# Minibinder variants against a Sporolactobacillus YpoC-like protein

The target is a YpoC-like domain-containing protein from Sporolactobacillus.

Target sequence: METLYLNLNIPNSFRVAPFYKDQRMVEHVSVPEQISFNTPFLYDLMYHHDPHLLERWPWQKSENYFHNYWVEQKESLRERFHLREQKKARKPMILSVSAFIDQLYWTTGAPVDSLEHETVIQKMQTIPSVPLNIEERLRFLLLHPDRYQSFIQLDELEQEFTKKRSAYLRRRANGY

Starting minibinder: MTDLEAFKAEMAKNPDAQELQRLTKAYSDFFDSSGGDEDPELDAAVRAATKRFFANNFEEFAKY

A model of the two together, with the target as the first chain:
Amino acid sequence: METLYLNLNIPNSFRVAPFYKDQRMVEHVSVPEQISFNTPFLYDLMYHHDPHLLERWPWQKSENYFHNYWVEQKESLRERFHLREQKKARKPMILSVSAFIDQLYWTTGAPVDSLEHETVIQKMQTIPSVPLNIEERLRFLLLHPDRYQSFIQLDELEQEFTKKRSAYLRRRANGY
Amino acid sequence: MTDLEAFKAEMAKNPDAQELQRLTKAYSDFFDSSGGDEDPELDAAVRAATKRFFANNFEEFAKY
Repeated sequence: METLYLNLNIPNSFRVAPFYKDQRMVEHVSVPEQISFNTPFLYDLMYHHDPHLLERWPWQKSENYFHNYWVEQKESLRERFHLREQKKARKPMILSVSAFIDQLYWTTGAPVDSLEHETVIQKMQTIPSVPLNIEERLRFLLLHPDRYQSFIQLDELEQEFTKKRSAYLRRRANGY
Repeated sequence: MTDLEAFKAEMAKNPDAQELQRLTKAYSDFFDSSGGDEDPELDAAVRAATKRFFANNFEEFAKY
């Protein structure tokens, strides 16, 4: 089956470490048949490229694909850190951090529009159910994504968000 | 180069880490017992303790 390929311009606001510091374009990207997180902020970049694809954006779906990605990655990452393979853990950690940021934005129904660290941190502080201490913890992840302590923090952030979001949604359903 | 167990032992002795752990547990206990409530004063205390911990210990925490 032939796949249509795109070249996605990386906006200046996305050219921020650890994701896209010195990169201007993501080349030869296929529109995935299944939701994928193999490129940091893929769907946010696709939105900036062609917003007419909104029906295919994962933040407009009811399933939490972003948390599911973490569930799929965490045991492989745990093994890499156990074996002290920090270099091999770096890319999967960057992808996992990007999916976590997308997960929080997903609750707002809108894609990420800037990866400047303070912009992301300020936005997250406005999101209901945001994990405790998001500013310091996210800053650590962004600066040190390949450290074992970032893996621990991310796993805790994912668990905390899931717990707080579940309680938040339950309360809204009951009229709180 | 320190393994996870050495890191945990060092953090057990750190006063900023001890205070953060105590306050985080209190926050979590209240959240759980109330069915999802957040105590604004306890939230503020945990945030302050987090800022102190990272301000004083960021480089050491980043080693692991």

None of these binders has been made or assayed; all structures and binding outcomes are computed predictions.

## K51Y

The K51Y mutant is predicted to bind the target far less avidly than its parent, the starting design. K51, in the binder's third helix, lies against target E136, placing a positive charge by a carboxylate. With tyrosine there, the binder cannot be placed reliably on the target. A rigid, neutral ring probably suits this acidic spot poorly, and K51 stays.

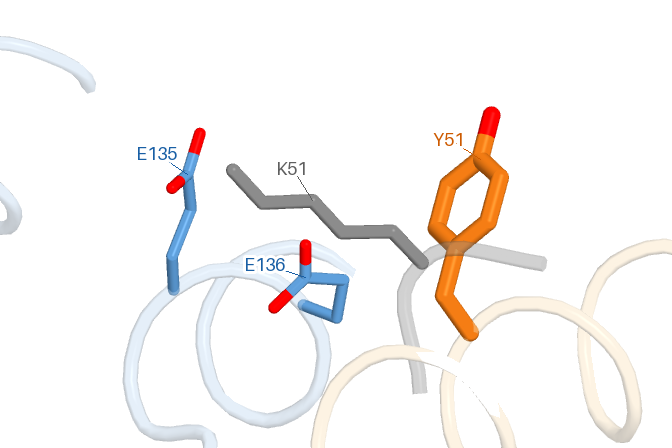
K51Y laid onto the parent's pose, with the old side chain in gray, the new one in orange, and target E135 and E136 in blue. Here and below, any dashes link polar atoms that lie close in one sampled model; the text follows the consensus of the predictions, so the two can differ.

## G35E

Consider G35E, which is predicted to hurt binding badly. G35 sits in a binder loop that grazes target A167, R170 and R171. Glutamate might seem a natural partner for those arginines, but the candidate has no dependable binding mode. The loop may need glycine's small size or backbone freedom, so the parent is kept.

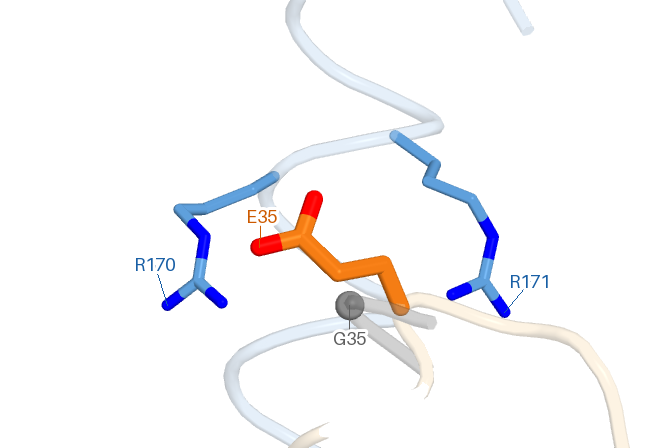
G35E beside target R170 and R171.

## F58Y

In the F58Y variant, predicted binding is much stronger than in the parent. F58, in the binder's third helix, rests against target F140 and H144. Tyrosine preserves both contacts and adds a hydrogen bond to H144. The likely benefit is that the hydroxyl engages the polar histidine without sacrificing aromatic packing. This candidate becomes the parent.

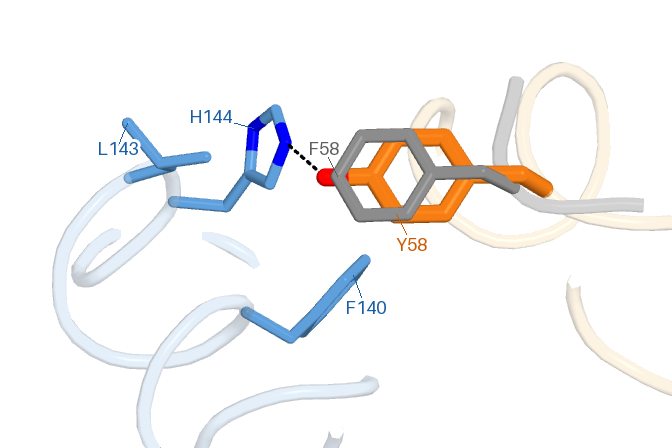
F58Y with target F140, L143 and H144.

## F61L

Predicted binding by the F61L variant surpasses that of the parent. At this third-helix position, leucine meets target F140 and Q149, as phenylalanine does. Elsewhere, binder Q21 gains contact with target I152, while binder D29 forms a salt bridge with target K163 and binder D32 settles against that lysine. Binder L4, F7 and Y27 lose their respective contacts with target Y148, Q149 and L132.

The smaller hydrophobic side chain may let the helices seat differently, though no single contact explains the gain. F61L is carried forward with F58Y.

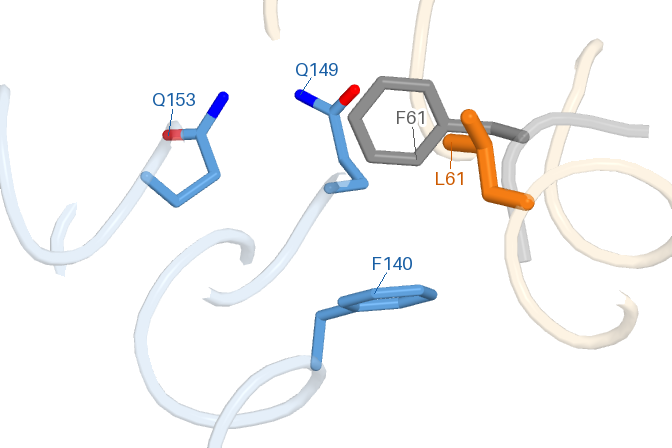
F61L with target F140, Q149 and Q153.

## A62Y

The modeled complex suggests that A62Y loosens binding relative to the parent. A62, near the end of the binder's third helix, touches target H144 and makes a backbone hydrogen bond to target R147. Tyrosine keeps both interactions but adds none of its own. Binder L4, F7 and K8 come against target Y148, while binder Q21 leaves target I152 and binder D29 and D32 lose their interactions with target K163. Accommodating the ring may shift the binder unfavorably. A62 stays.

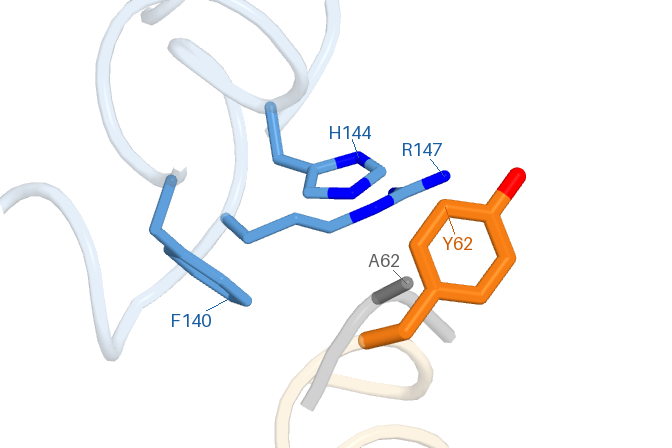
A62Y with target F140, H144 and R147.

## F53L and A62D

The F53L/A62D mutant is expected to bind far less avidly than the parent. In the parent's third helix, F53 contacts target Q149, and A62 meets target H144 and R147. The candidate's placement is too uncertain to assign new contacts. Losing the ring, adding a charge or both could be responsible, and neither mutation is kept.

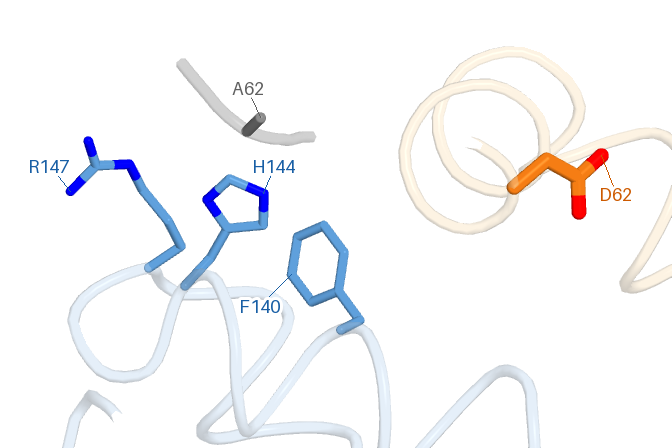
A62D laid onto the parent's pose, with target F140, H144 and R147.

## S28E and R47K

Take S28E with R47K, a pair predicted to hurt binding severely. S28, in the binder's second helix, hydrogen-bonds to target K163. R47, in its third, lies against target L132 and makes a backbone hydrogen bond to target N133. No trustworthy arrangement emerges for the mutant complex. Glutamate may be too long for the serine's place despite its complementary charge, or lysine may not reproduce arginine's packing. The effects cannot be separated, and the parent stands.

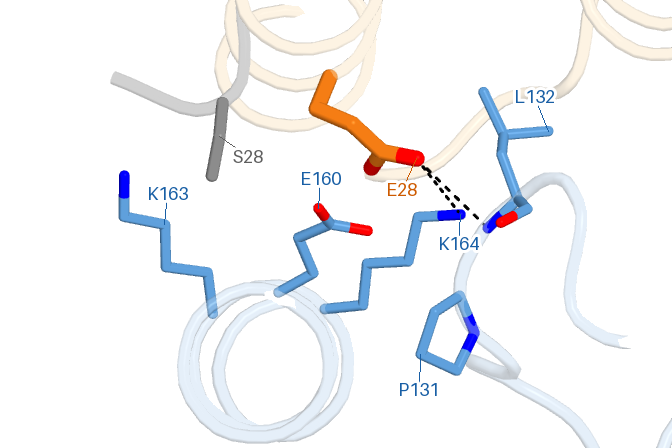
S28E with target P131, L132, E160, K163 and K164.

## Y64F

In the Y64F variant, binding is predicted to be about as strong as in the parent. Y64, the binder's last residue, makes backbone hydrogen bonds with target Q86 and Y148. Phenylalanine retains the Q86 bond but loses the one to Y148. Neither that bond nor the hydroxyl appears essential when the ring remains. With no clear gain, Y64 stays.

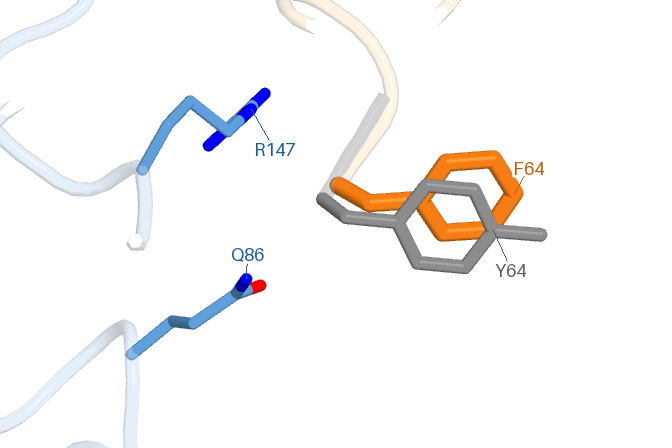
Y64F beside target Q86 and R147.

## R47F and F54D

Computed binding by the R47F/F54D variant trails far behind that of the parent. Both positions lie in the binder's third helix, where R47 meets target L132 and N133, and F54 nestles among target E136, R137, F140 and Q153. The candidate finds no well-defined position on the target. Aspartate removes a broad hydrophobic surface and would bring negative charge near E136, a plausible cost, but R47F may also contribute. Both are dropped.

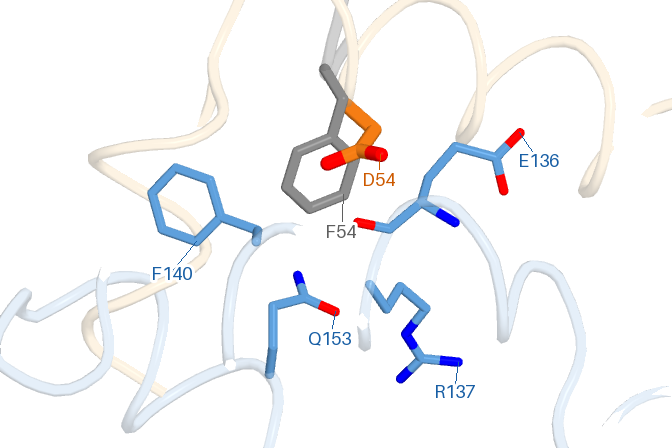
F54D laid onto the parent's pose, with target E136, R137, F140 and Q153.

## A62Q

The modeled complex suggests that A62Q leaves binding essentially unchanged from the parent. Glutamine retains alanine's contact with target H144 and its backbone hydrogen bond to target R147. Binder position 62 therefore seems to accept a longer, flexible side chain more readily than a tyrosine ring, without benefiting from it. The parent keeps alanine.

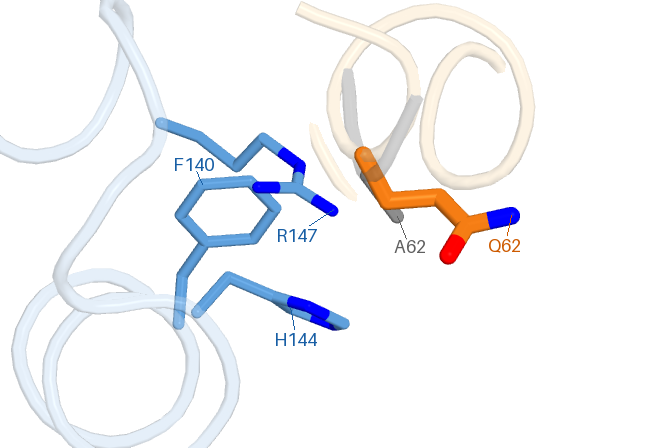
A62Q with target F140, H144 and R147.

## F54Y and K63R

The F54Y/K63R mutant is expected to bind much as the parent does. Binder Y54 stays against target F140 and hydrogen-bonds to Q149 and Q153, but gives up phenylalanine's packing with E136, R137 and Q153. At the end of the same binder helix, K63 only brushes target R147, and R63 is similarly peripheral to target Q86 and R147.

Binder L4, F7 and K8 gain contact with target Y148, while binder Q21, D29 and D43 lose their respective interactions with target I152, K163 and L132. The gains and losses may roughly cancel. Neither mutation is carried forward.

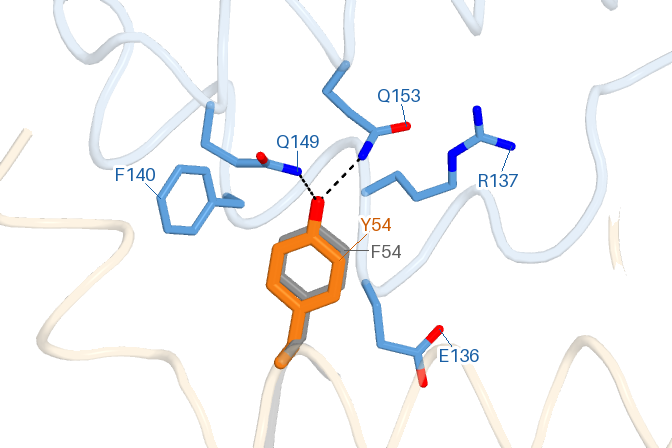
F54Y with target E136, R137, F140, Q149 and Q153.

## A62D and Y64Q

Now consider A62D with Y64Q, which together are predicted to hurt binding. Binder D62 keeps alanine's interactions and adds a hydrogen bond to target H144 and a salt bridge with target R147. Binder Q64, however, loses tyrosine's backbone bonds to target Q86 and Y148 and merely skims Q86 and R147. A looser terminus, or the cost of stripping water from aspartate, may outweigh the new polar contacts. The parent is retained.

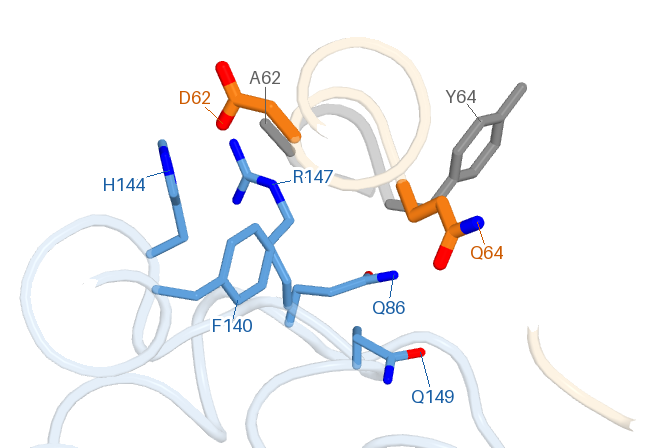
A62D and Y64Q with target Q86, F140, H144, R147 and Q149.

## K51N and Y64K

In the K51N/Y64K variant, predicted binding is far weaker than in the parent. Binder N51, shorter than lysine and uncharged, hardly reaches target N133 and E136. Binder K64 loses the terminal backbone bonds and puts a positive charge close to target R84. Binder Y27 regains target L132, but binder E38 loses its salt bridge with target K164, and binder F54 parts from target E136. Lost attraction at one site and added repulsion at the other could both matter. Neither mutation is kept.

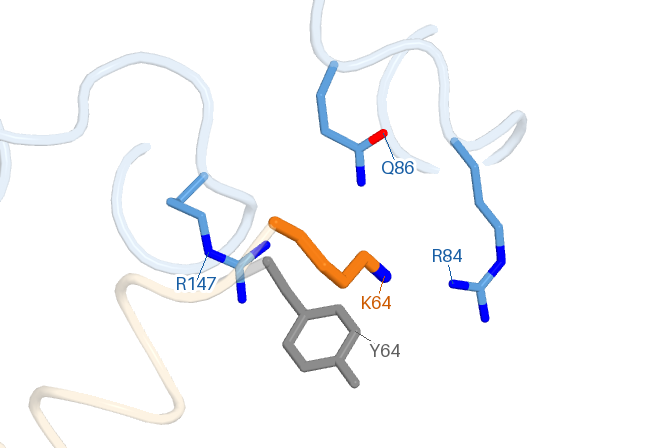
Y64K with the parent laid onto the candidate's pose, beside target R84, Q86 and R147.

## G36D

Predicted binding by the G36D variant falls far short of the parent's. Like its loop neighbor G35, binder G36 makes only glancing contact with target A167, R170 and R171. With aspartate, the geometry of the complex is unresolved. As with G35E, nearby positive charge does not appear to compensate for replacing glycine, perhaps because the loop needs its compactness or unusual backbone angles. G36 stays.

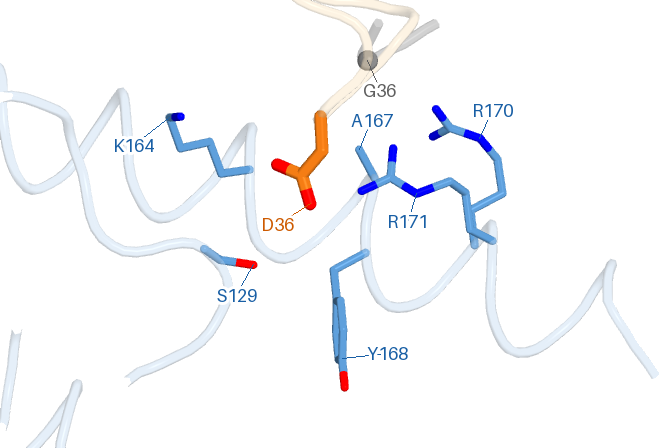
G36D laid onto the parent's pose, with target S129, K164, A167, Y168, R170 and R171.

## D32Q

The modeled complex suggests that D32Q makes little difference to binding. Either side chain at this second-helix position lies against target K163, so the negative charge seems dispensable. Binder F31 loses contact with K163 and binder E38 loses its salt bridge with target K164, without an evident net cost. The parent keeps D32.

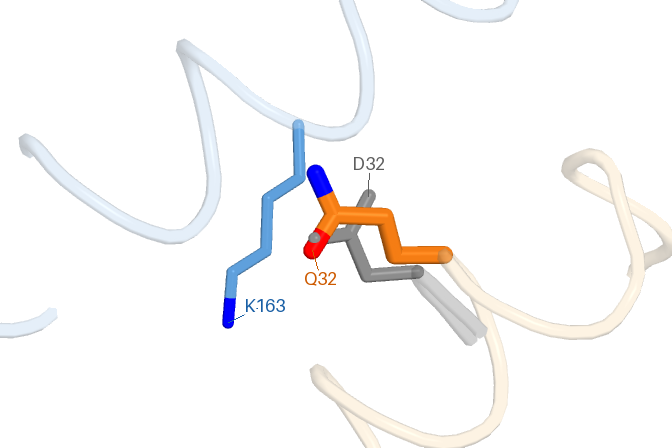
D32Q beside target K163.

## E10R and F31L

The E10R/F31L mutant is predicted to bind more avidly than the parent. Position 10, in the binder's first helix, has no persistent target contact with either side chain. In the second helix, L31 retains phenylalanine's contacts with target K163 and K164 and exchanges A167 for E160. Binder T2 now touches target R84, and binder L4 and K8 meet target Y148. Binder Q21 leaves target I152, and the salt bridges from binder D29 and E38 to target K163 and K164 disappear.

Leucine may fit better along the aliphatic stems of the target's charged side chains, but E10R could act indirectly, so the credit belongs to the pair. Both are carried forward.

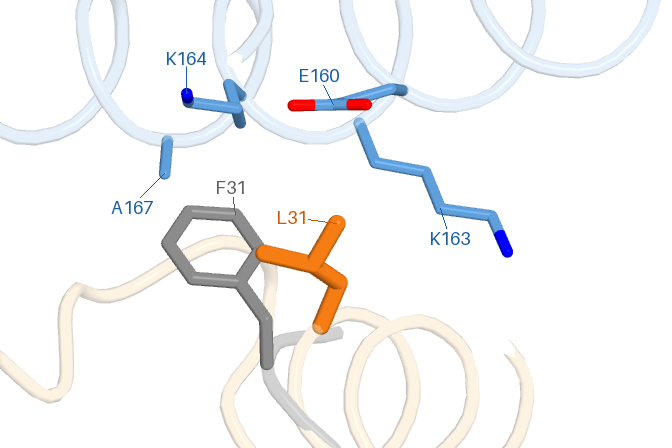
F31L with target E160, K163, K164 and A167.

## The design with E10R, F31L, F58Y and F61L

This combination ranks best overall and is predicted to bind far better than the starting design, with a confidently modeled interface.

Final sequence: MTDLEAFKARMAKNPDAQELQRLTKAYSDFLDSSGGDEDPELDAAVRAATKRFFANNYEELAKY

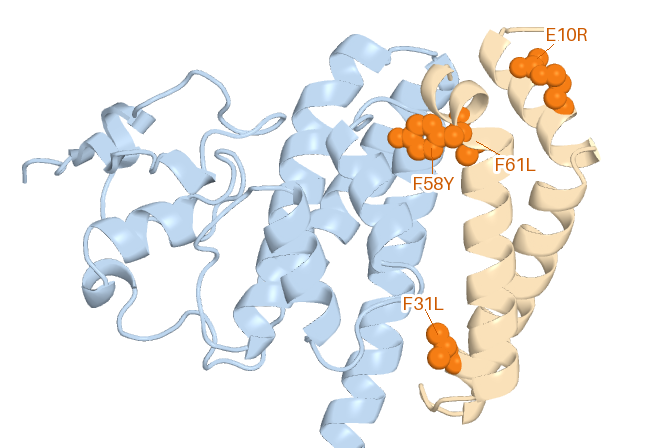
The whole complex, with the target in pale blue, the binder in pale orange, and the E10R, F31L, F58Y and F61L side chains as orange spheres.

## What this target wants from a binder

The predictions favor a hydrophobic face on the binder's third helix, with F54, Y58 and L61 around target F140, and binder F53 against target Q149. The clearest preferences, each isolated by a single mutation, are tyrosine at 58, which hydrogen-bonds to target H144, and leucine over phenylalanine at 61. Earlier in that helix, D43, V46, R47 and T50 cover the target loop at L132 and N133, and a long, positive side chain at binder position 51 pairs with target E136.

On the binder's second helix, the favored arrangement sets hydrogen-bonding Y27 and S28 and aliphatic L31 against the target patch of E160, K163 and K164, although L31 is assessed only alongside R10. Binder position 32 accepts aspartate or glutamine. In the following loop, the predictions favor glycines at 35 and 36, with D37 reaching target R171. Near the binder's C-terminus, they favor alanine or glutamine at 62 and an aromatic residue at 64.

The predictions argue against acidic replacements for the loop glycines and against tyrosine at 51 or 62. With less certainty, because the evidence comes from paired mutations, they also disfavor an acid at 28, 54 or 62, a short neutral residue at 51, and glutamine or lysine at 64. Overall, they favor preserving fit and adding polar contacts where the existing packing survives.